# A helical minibinder against a Bacteroidota SRPBCC protein

The target is an SRPBCC family protein from Bacteroidota, and the sequence used may be a single domain of it. The site lies mainly on its strands, where Y36, V47, F59, M61 and L77 offer a hydrophobic surface, accompanied by the charged K85, a loop carrying L109 and a helix carrying E114. All structures and outcomes here come from computational prediction, not from measurement.

Target sequence: MHYIQQIEGTLQQIFPLLCPNREKDWLDGWSYDMIYSKSGFAEANCVFSTSIHGRETTFWMVSRYEPDQGIIEFVRLTPKEMVVKISIRVHQENKGITPVEVTYIYTALAEEQEKYLKQQLAEDFRKSMEWWEKAMNYYLRTGEMLGR

Starting binder: GRRERRRLIRAFARLFRRFERAAREYNELRRNGELTEADQERFSRFFERMVYDMERIADALEELEEEDEDDR

Folding the sequences together gives this model.
Amino acid sequence: MHYIQQIEGTLQQIFPLLCPNREKDWLDGWSYDMIYSKSGFAEANCVFSTSIHGRETTFWMVSRYEPDQGIIEFVRLTPKEMVVKISIRVHQENKGITPVEVTYIYTALAEEQEKYLKQQLAEDFRKSMEWWEKAMNYYLRTGEMLGR
Amino acid sequence: GRRERRRLIRAFARLFRRFERAAREYNELRRNGELTEADQERFSRFFERMVYDMERIADALEELEEEDEDDR
Repeated sequence: MHYIQQIEGTLQQIFPLLCPNREKDWLDGWSYDMIYSKSGFAEANCVFSTSIHGRETTFWMVSRYEPDQGIIEFVRLTPKEMVVKISIRVHQENKGITPVEVTYIYTALAEEQEKYLKQQLAEDFRKSMEWWEKAMNYYLRTGEMLGR
Repeated sequence: GRRERRRLIRAFARLFRRFERAAREYNELRRNGELTEADQERFSRFFERMVYDMERIADALEELEEEDEDDR
């Protein structure tokens, strides 16, 4: 799955918002637990988790972290269910608009999830990317979190 | 095929259990103020290798899915 967001901001404003410690500022409902980080912050080879009550814990492993180039990549694992390879690249700003290229490669670890990939994934991915784009733009413009 | 896919999924599960044990040990030492410089280096190498291995297994699963589609 691939999506290019149009974000109203600079690389220096946008890239930090992609890190888990800042996502709580603009993404409604986001929370995380840092499991391993040498610095205590996002960095290559750090691992954090996210949880939704009543659901399996999801683990995020930062496989690439190049803030000067606007690149962050993850392996996102929900045990026994799904692994997702995530690549995010913040491109060069042009007149206040920065393309943010997002690629998700989903691999099911269970048969039930294979059906989800075929039937629902494309719609869910599109909705998430559109919400993320809207919420980040709202935050960059207003300094406020967009609810829901 | 299916045999190789099952092998890769089991490899994920084994690696994840190793991760869980290491994460518990790391966080216990950190919480107790007992994390030495040698411990930091040991865990840094472990998590670096673990993330690499997890990504390689994810790559292999992706490639296996693509090959199965191309063989149709």

The binder has 72 residues and meets the target with two helices. Helix 1 presents F12, F16 and F19, while helix 2 presents F47, M50, V51, M54 and several acidic side chains. Each trial is compared with the parent sequence, the best design up to that point. Substitutions are always in the binder, and target residues are identified as such.

## Helix 2 along the target's strands

Trial 1 shortens two acids in helix 2, with E to D at positions 55 and 62. E55 rests on target V75, near the like charge of target E73, and E62 pairs with target K85 while lying against target I105. The variant ranks far worse. It has no reliable pose, so although aspartate keeps the charge with less reach, we cannot tell which shortening matters.

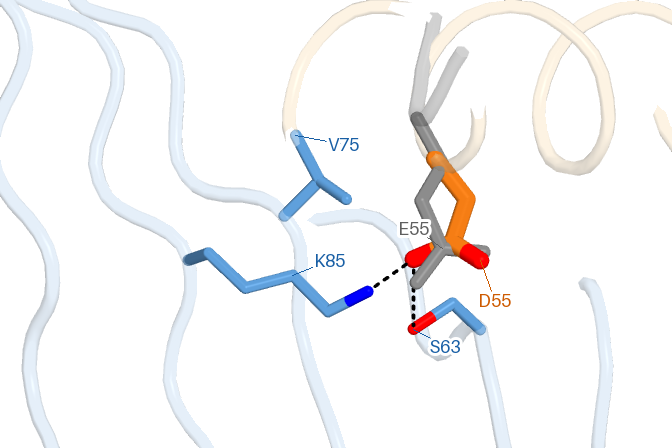
E to D at position 55 near target S63, V75 and K85, with the old side chain gray, the new one orange and target residues blue. Here and below, any dashes link polar atoms that lie close in one sampled model; a bond that most other predictions lack is treated as absent in the text.

Trial 2 combines A to I at position 23, where the helix 1 alanine grazes target I35, with E to D at position 55, over target V75. The predicted effect is strongly negative, again without a dependable pose. The branched isoleucine may crowd the interface, but its effect is not isolated.

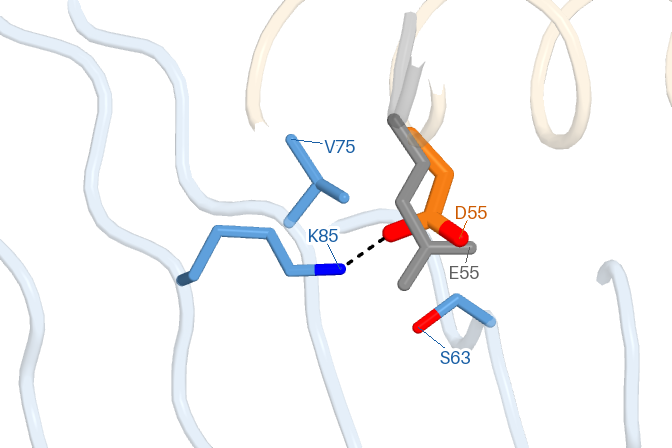
E to D at position 55, with target S63, V75 and K85.

Trial 3 makes R to E at position 42, E to D at position 62 and E to R at position 66. Of the original helix 2 residues, only E62 holds steady contacts, with target K85 and I105. This design ranks much lower and cannot be placed with confidence. Aspartate may fall short of target I105, though the two charge reversals could also contribute.

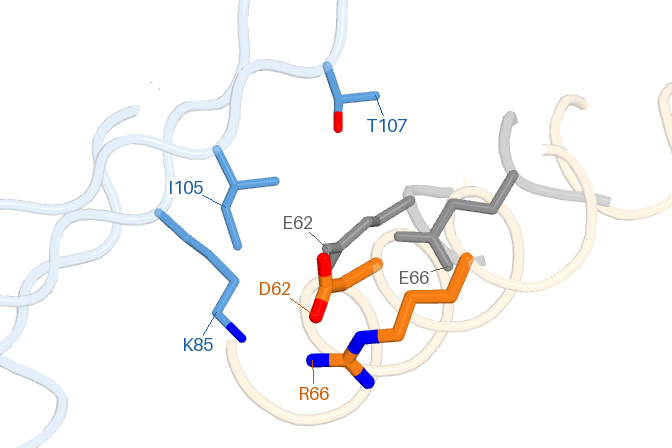
E to D at position 62 and E to R at position 66, near target K85, I105 and T107.

Trial 4 brings E to G at position 48, V to A at position 51 and L to Q at position 61. E48 lies against target N45, V51 sits among target N45, M61 and S63, and L61 touches target T107. The set is predicted to be highly deleterious, leaving the binding mode uncertain. It probably strips too much packing from helix 2, and glycine may also weaken the helix.

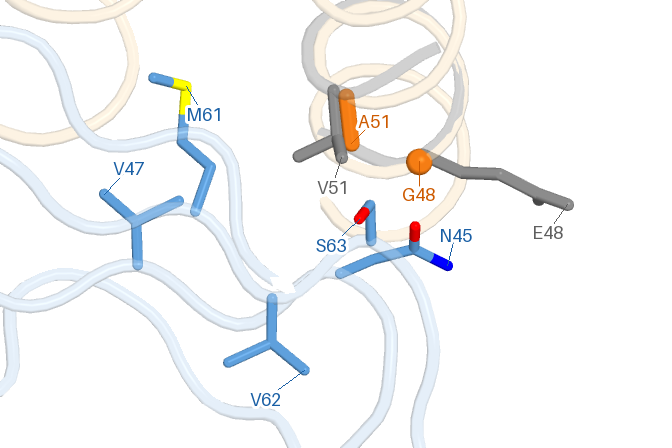
V to A at position 51 and E to G at position 48, overlaid on the earlier design's pose near target N45, M61 and S63.

In trial 5 the substitutions are Y to W at position 26, D to M at position 59 and E to L at position 62. Y26, in helix 1, leans on target Y36, and both acids form salt bridges with target K85. Together they are expected to reduce affinity sharply. No trustworthy pose emerges; plausibly the lysine is left short of acidic partners, or the larger ring fits poorly.

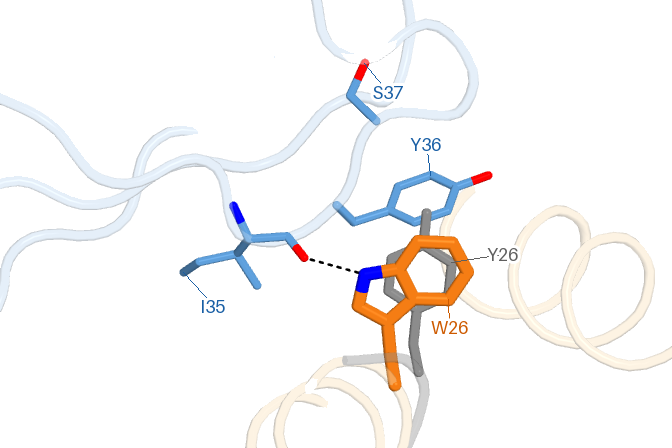
Y to W at position 26, beside target I35, Y36 and S37.

## Around target T107 and Y36

Trial 6 introduces A to N at position 13 and E to Q at position 65. A13, in helix 1, has no consistent contact, and E65, late in helix 2, only brushes target T107. The variant ranks better and becomes the parent sequence. Q65 now hydrogen bonds to the backbone of target Y106 and lies against target T107, which binder L61 releases; N13 just reaches target K80. Unlike a carboxylate, an amide can donate a hydrogen bond to a backbone carbonyl, so Q65 is the likelier cause, though it is not tested alone.

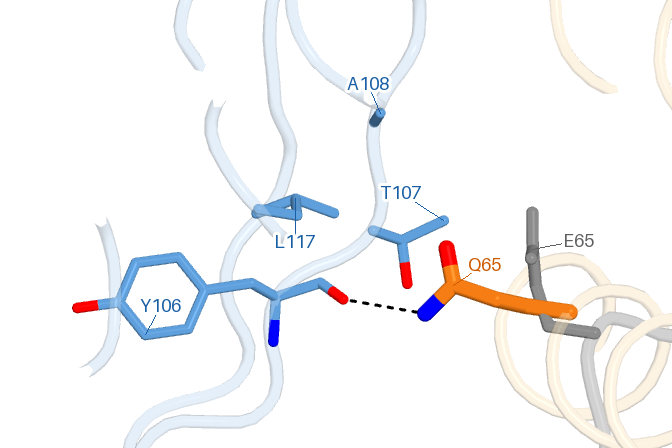
E to Q at position 65, with target Y106, T107, A108 and L117.

Trial 7 tests F to Y at position 47 and Q to H at position 65. F47 sits against target Y36, and Q65 holds target Y106 and T107. The pair ranks far lower, with no convincing pose. The added hydroxyl may be awkward in a hydrophobic contact, or histidine may not reproduce the amide's geometry.

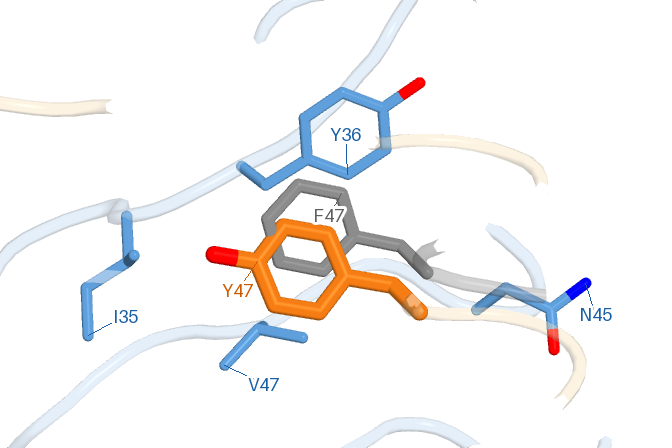
F to Y at position 47, among target I35, Y36, N45 and V47.

Trial 8 makes F to L at position 43 and F to I at position 47. Both helix 2 rings face target Y36, F43 only glancingly. The predicted effect is large and negative. I47 keeps its contact, L43 has no steady one, and binder S44 and E48 gain hydrogen bonds to the tyrosine. In helix 1, however, F19 leaves target I35 and F59, and N27 loses its hydrogen bond to the backbone of target I35. The rings may therefore help seat both helices.

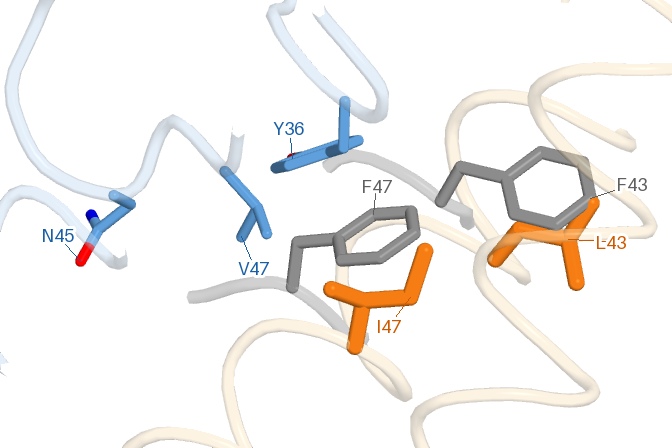
F to I at position 47 and F to L at position 43, near target Y36, N45 and V47.

Trial 9 involves N to V at position 27, D to E at position 59 and E to P at position 62. N27 binds the backbone of target I35, both acids pair with target K85, and E62 also touches target I105. The design ranks worse. V27 rests on target I35 and binder R30 takes over the backbone bond, while E59 and P62 hold no steady contacts and binder E55 picks up target K85. Binder F19 and A58 also lose packing. Proline probably disturbs helix 2, with the new contacts compensating only partly.

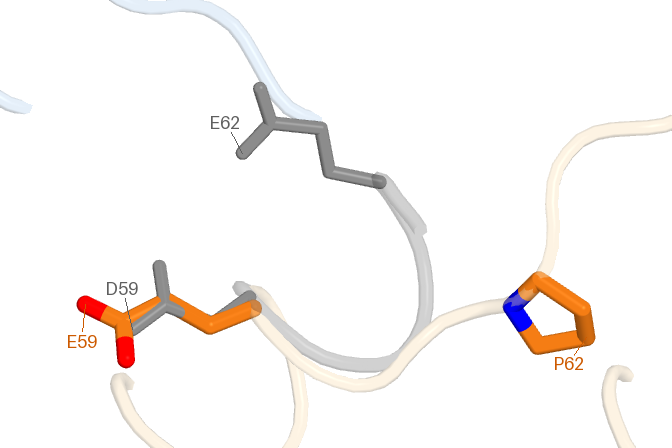
E to P at position 62 and D to E at position 59, with the old binder overlaid on the new pose and no target residue near enough to draw.

Trial 10 pairs R to I at position 5 with F to W at position 47. R5, early in helix 1, bonds to the backbone of target A108 and forms a salt bridge with target E114; F47 meets target Y36. Affinity is expected to drop steeply, and the pose is unresolved. Isoleucine can make neither of arginine's polar contacts, and tryptophan may be too bulky.

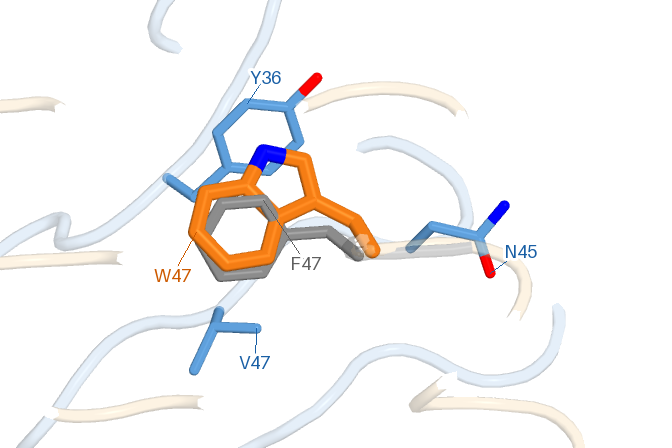
F to W at position 47, overlaid on the earlier design's pose beside target Y36, N45 and V47.

## The hydrophobic patches at target F59, M61 and L109

Trial 11 makes F to L at position 19 and E to D at position 55. F19 covers target I35, V47 and F59, and E55 lies on target V75. The combination is predicted to be neutral, so the parent sequence stays. L19 settles on target F59 and M61, with binder F12, E20 and F47 adding packing. D55 keeps target V75 and pairs with target K85, while binder E62 loses that salt bridge and binder N27 its backbone bond. Gains and losses seem to cancel, and D55 alone is unlikely to explain trials 1 and 2.

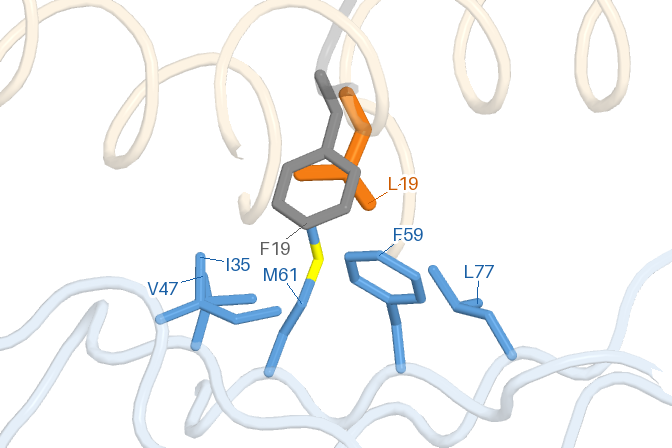
F to L at position 19, among target I35, V47, F59, M61 and L77.

Trial 12 has I to M at position 9, which sits against target L109, and F to W at position 43, which skims target Y36. It ranks much worse and yields no reliable pose. Either the flexible methionine or the bulkier ring could be responsible.

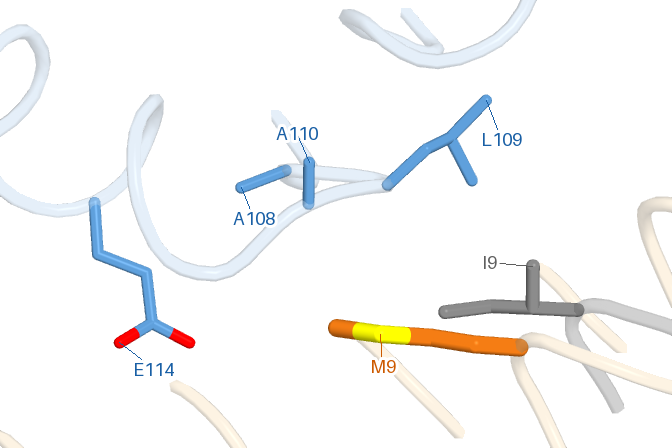
I to M at position 9, near target A108, L109, A110 and E114.

Trial 13 makes V to T at position 51 and M to I at position 54. Both original residues contact target M61, and V51 also touches target N45 and S63. The pair is predicted to be strongly deleterious. T51 retains only target S63, while I54 stays on target M61. Binder F19 and N27 let go of target I35, despite new contacts from binder Y26 and S44. A polar hydroxyl probably suits this spot poorly, and the branched isoleucine may alter the fit too.

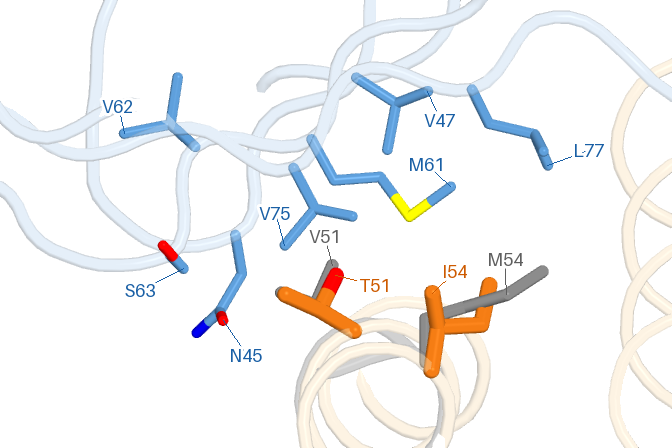
V to T at position 51 and M to I at position 54, over target N45, V47, M61 and S63.

## The flanks at target V75 and Y36

Trial 14 introduces S to I at position 44, which just reaches target Y36, and E to L at position 55, over target V75. The variant ranks far lower, with no credible pose. Isoleucine may crowd the tyrosine, and leucine removes an acid from the vicinity of target K85.

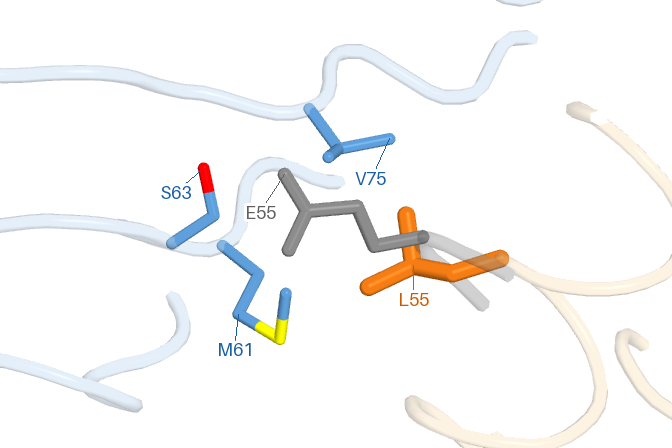
E to L at position 55, with target M61, S63 and V75.

Trial 15 makes S to A at position 44, E to D at position 55 and L to A at position 64. S44 grazes target Y36, E55 lies on target V75 near target E73, and L64 has no steady contact. The design ranks higher and becomes the parent sequence. D55 rests on target S63 and V75 and takes over binder E62's salt bridge to target K85, with the repulsion from target E73 gone. A44 lightly touches target Y36 and K38, and A64 stays clear. That electrostatic exchange looks favorable, but D55 brought no net gain in trial 11, so the helix-favoring A44 or the trimmed position 64 may share the credit.

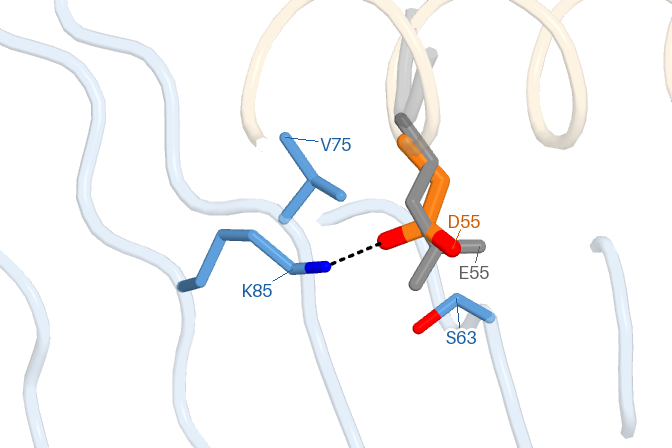
E to D at position 55, against target S63, V75 and K85.

Trial 16 combines I to M at position 9, F to A at position 43 and E to V at position 48. The original residues touch target L109, Y36 (faintly) and N45, respectively. The predicted effect is strongly negative. M9 reaches target L109 and A110, V48 keeps target N45, and A43 has no steady contact. The pose shifts: helix 1 gains packing elsewhere, but F19 leaves target I35 and V47, and N27 loses its backbone bond. As in trial 8, removing F43 may unsettle the helices.

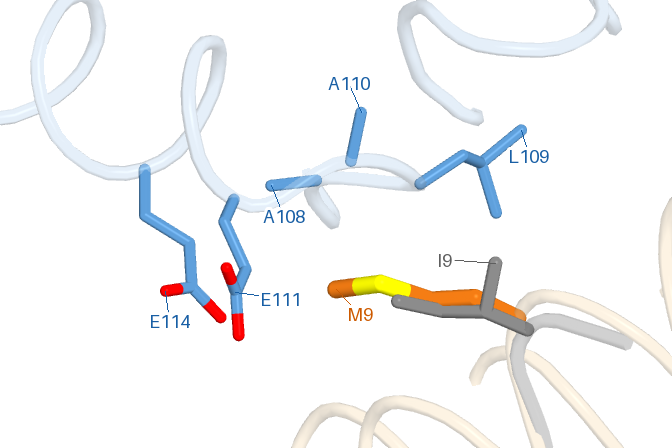
I to M at position 9, with the old binder overlaid on the new pose near target A108, L109, A110 and E114.

Trial 17 makes Y to F at position 26, against target Y36, and N to F at position 27, which bonds to the backbone of target I35. The variant ranks worse. F26 keeps its contact and the backbone of binder A44 gains a hydrogen bond to target Y36, but F27 finds no steady partner. Trading an engaged amide for an idle ring probably contributes.

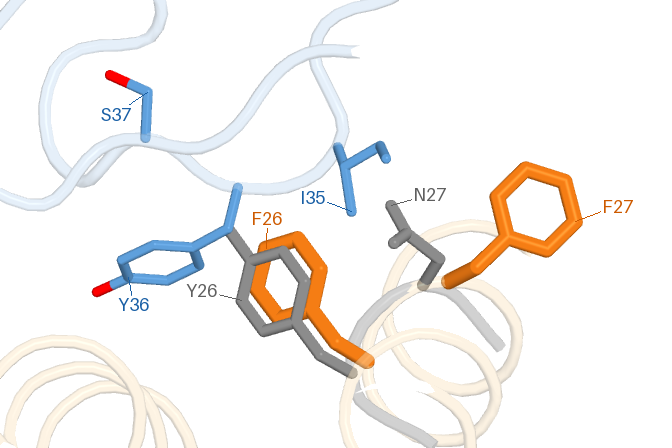
Y to F at position 26 and N to F at position 27, beside target I35, Y36 and S37.

## The whole interface

The best design comes from trial 15 and ranks far better than the start, with a confidently predicted interface. It carries A to N at position 13, S to A at position 44, E to D at position 55, L to A at position 64 and E to Q at position 65.

Final binder: GRRERRRLIRAFNRLFRRFERAAREYNELRRNGELTEADQERFARFFERMVYDMDRIADALEEAQEEDEDDR

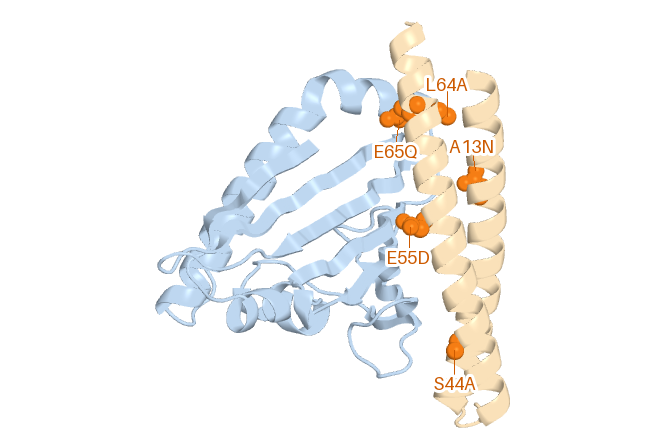
The final complex, with the target pale blue, the binder pale orange and side chains that differ from the start as orange spheres.

The predictions favor a hydrophobic center. Binder I9, F12, F16 and F19 cover the surface from target L109 through L77 and F59 to I35, with leucine apparently tolerated at position 19. M50, V51 and M54 gather on target M61, and Y26 and F47 meet target Y36. Every variant altering F43 or F47 ranks far worse, although each carries other substitutions too.

Around that center, the predictions favor acids at positions 55 and 59 for target K85, arginine at position 5 for target E114 and the backbone of target A108, and amides at positions 27 and 65 for the backbone of target I35, Y106 and A108. Position 62 fares best as glutamate, which lies on target I105 even without its salt bridge. With the caution that substitutions always came in groups, the predictions argue against added bulk at positions 23, 43, 44 and 47, a smaller or polar residue at position 51, hydrophobic replacements for the acids near target K85, and glycine or proline in helix 2.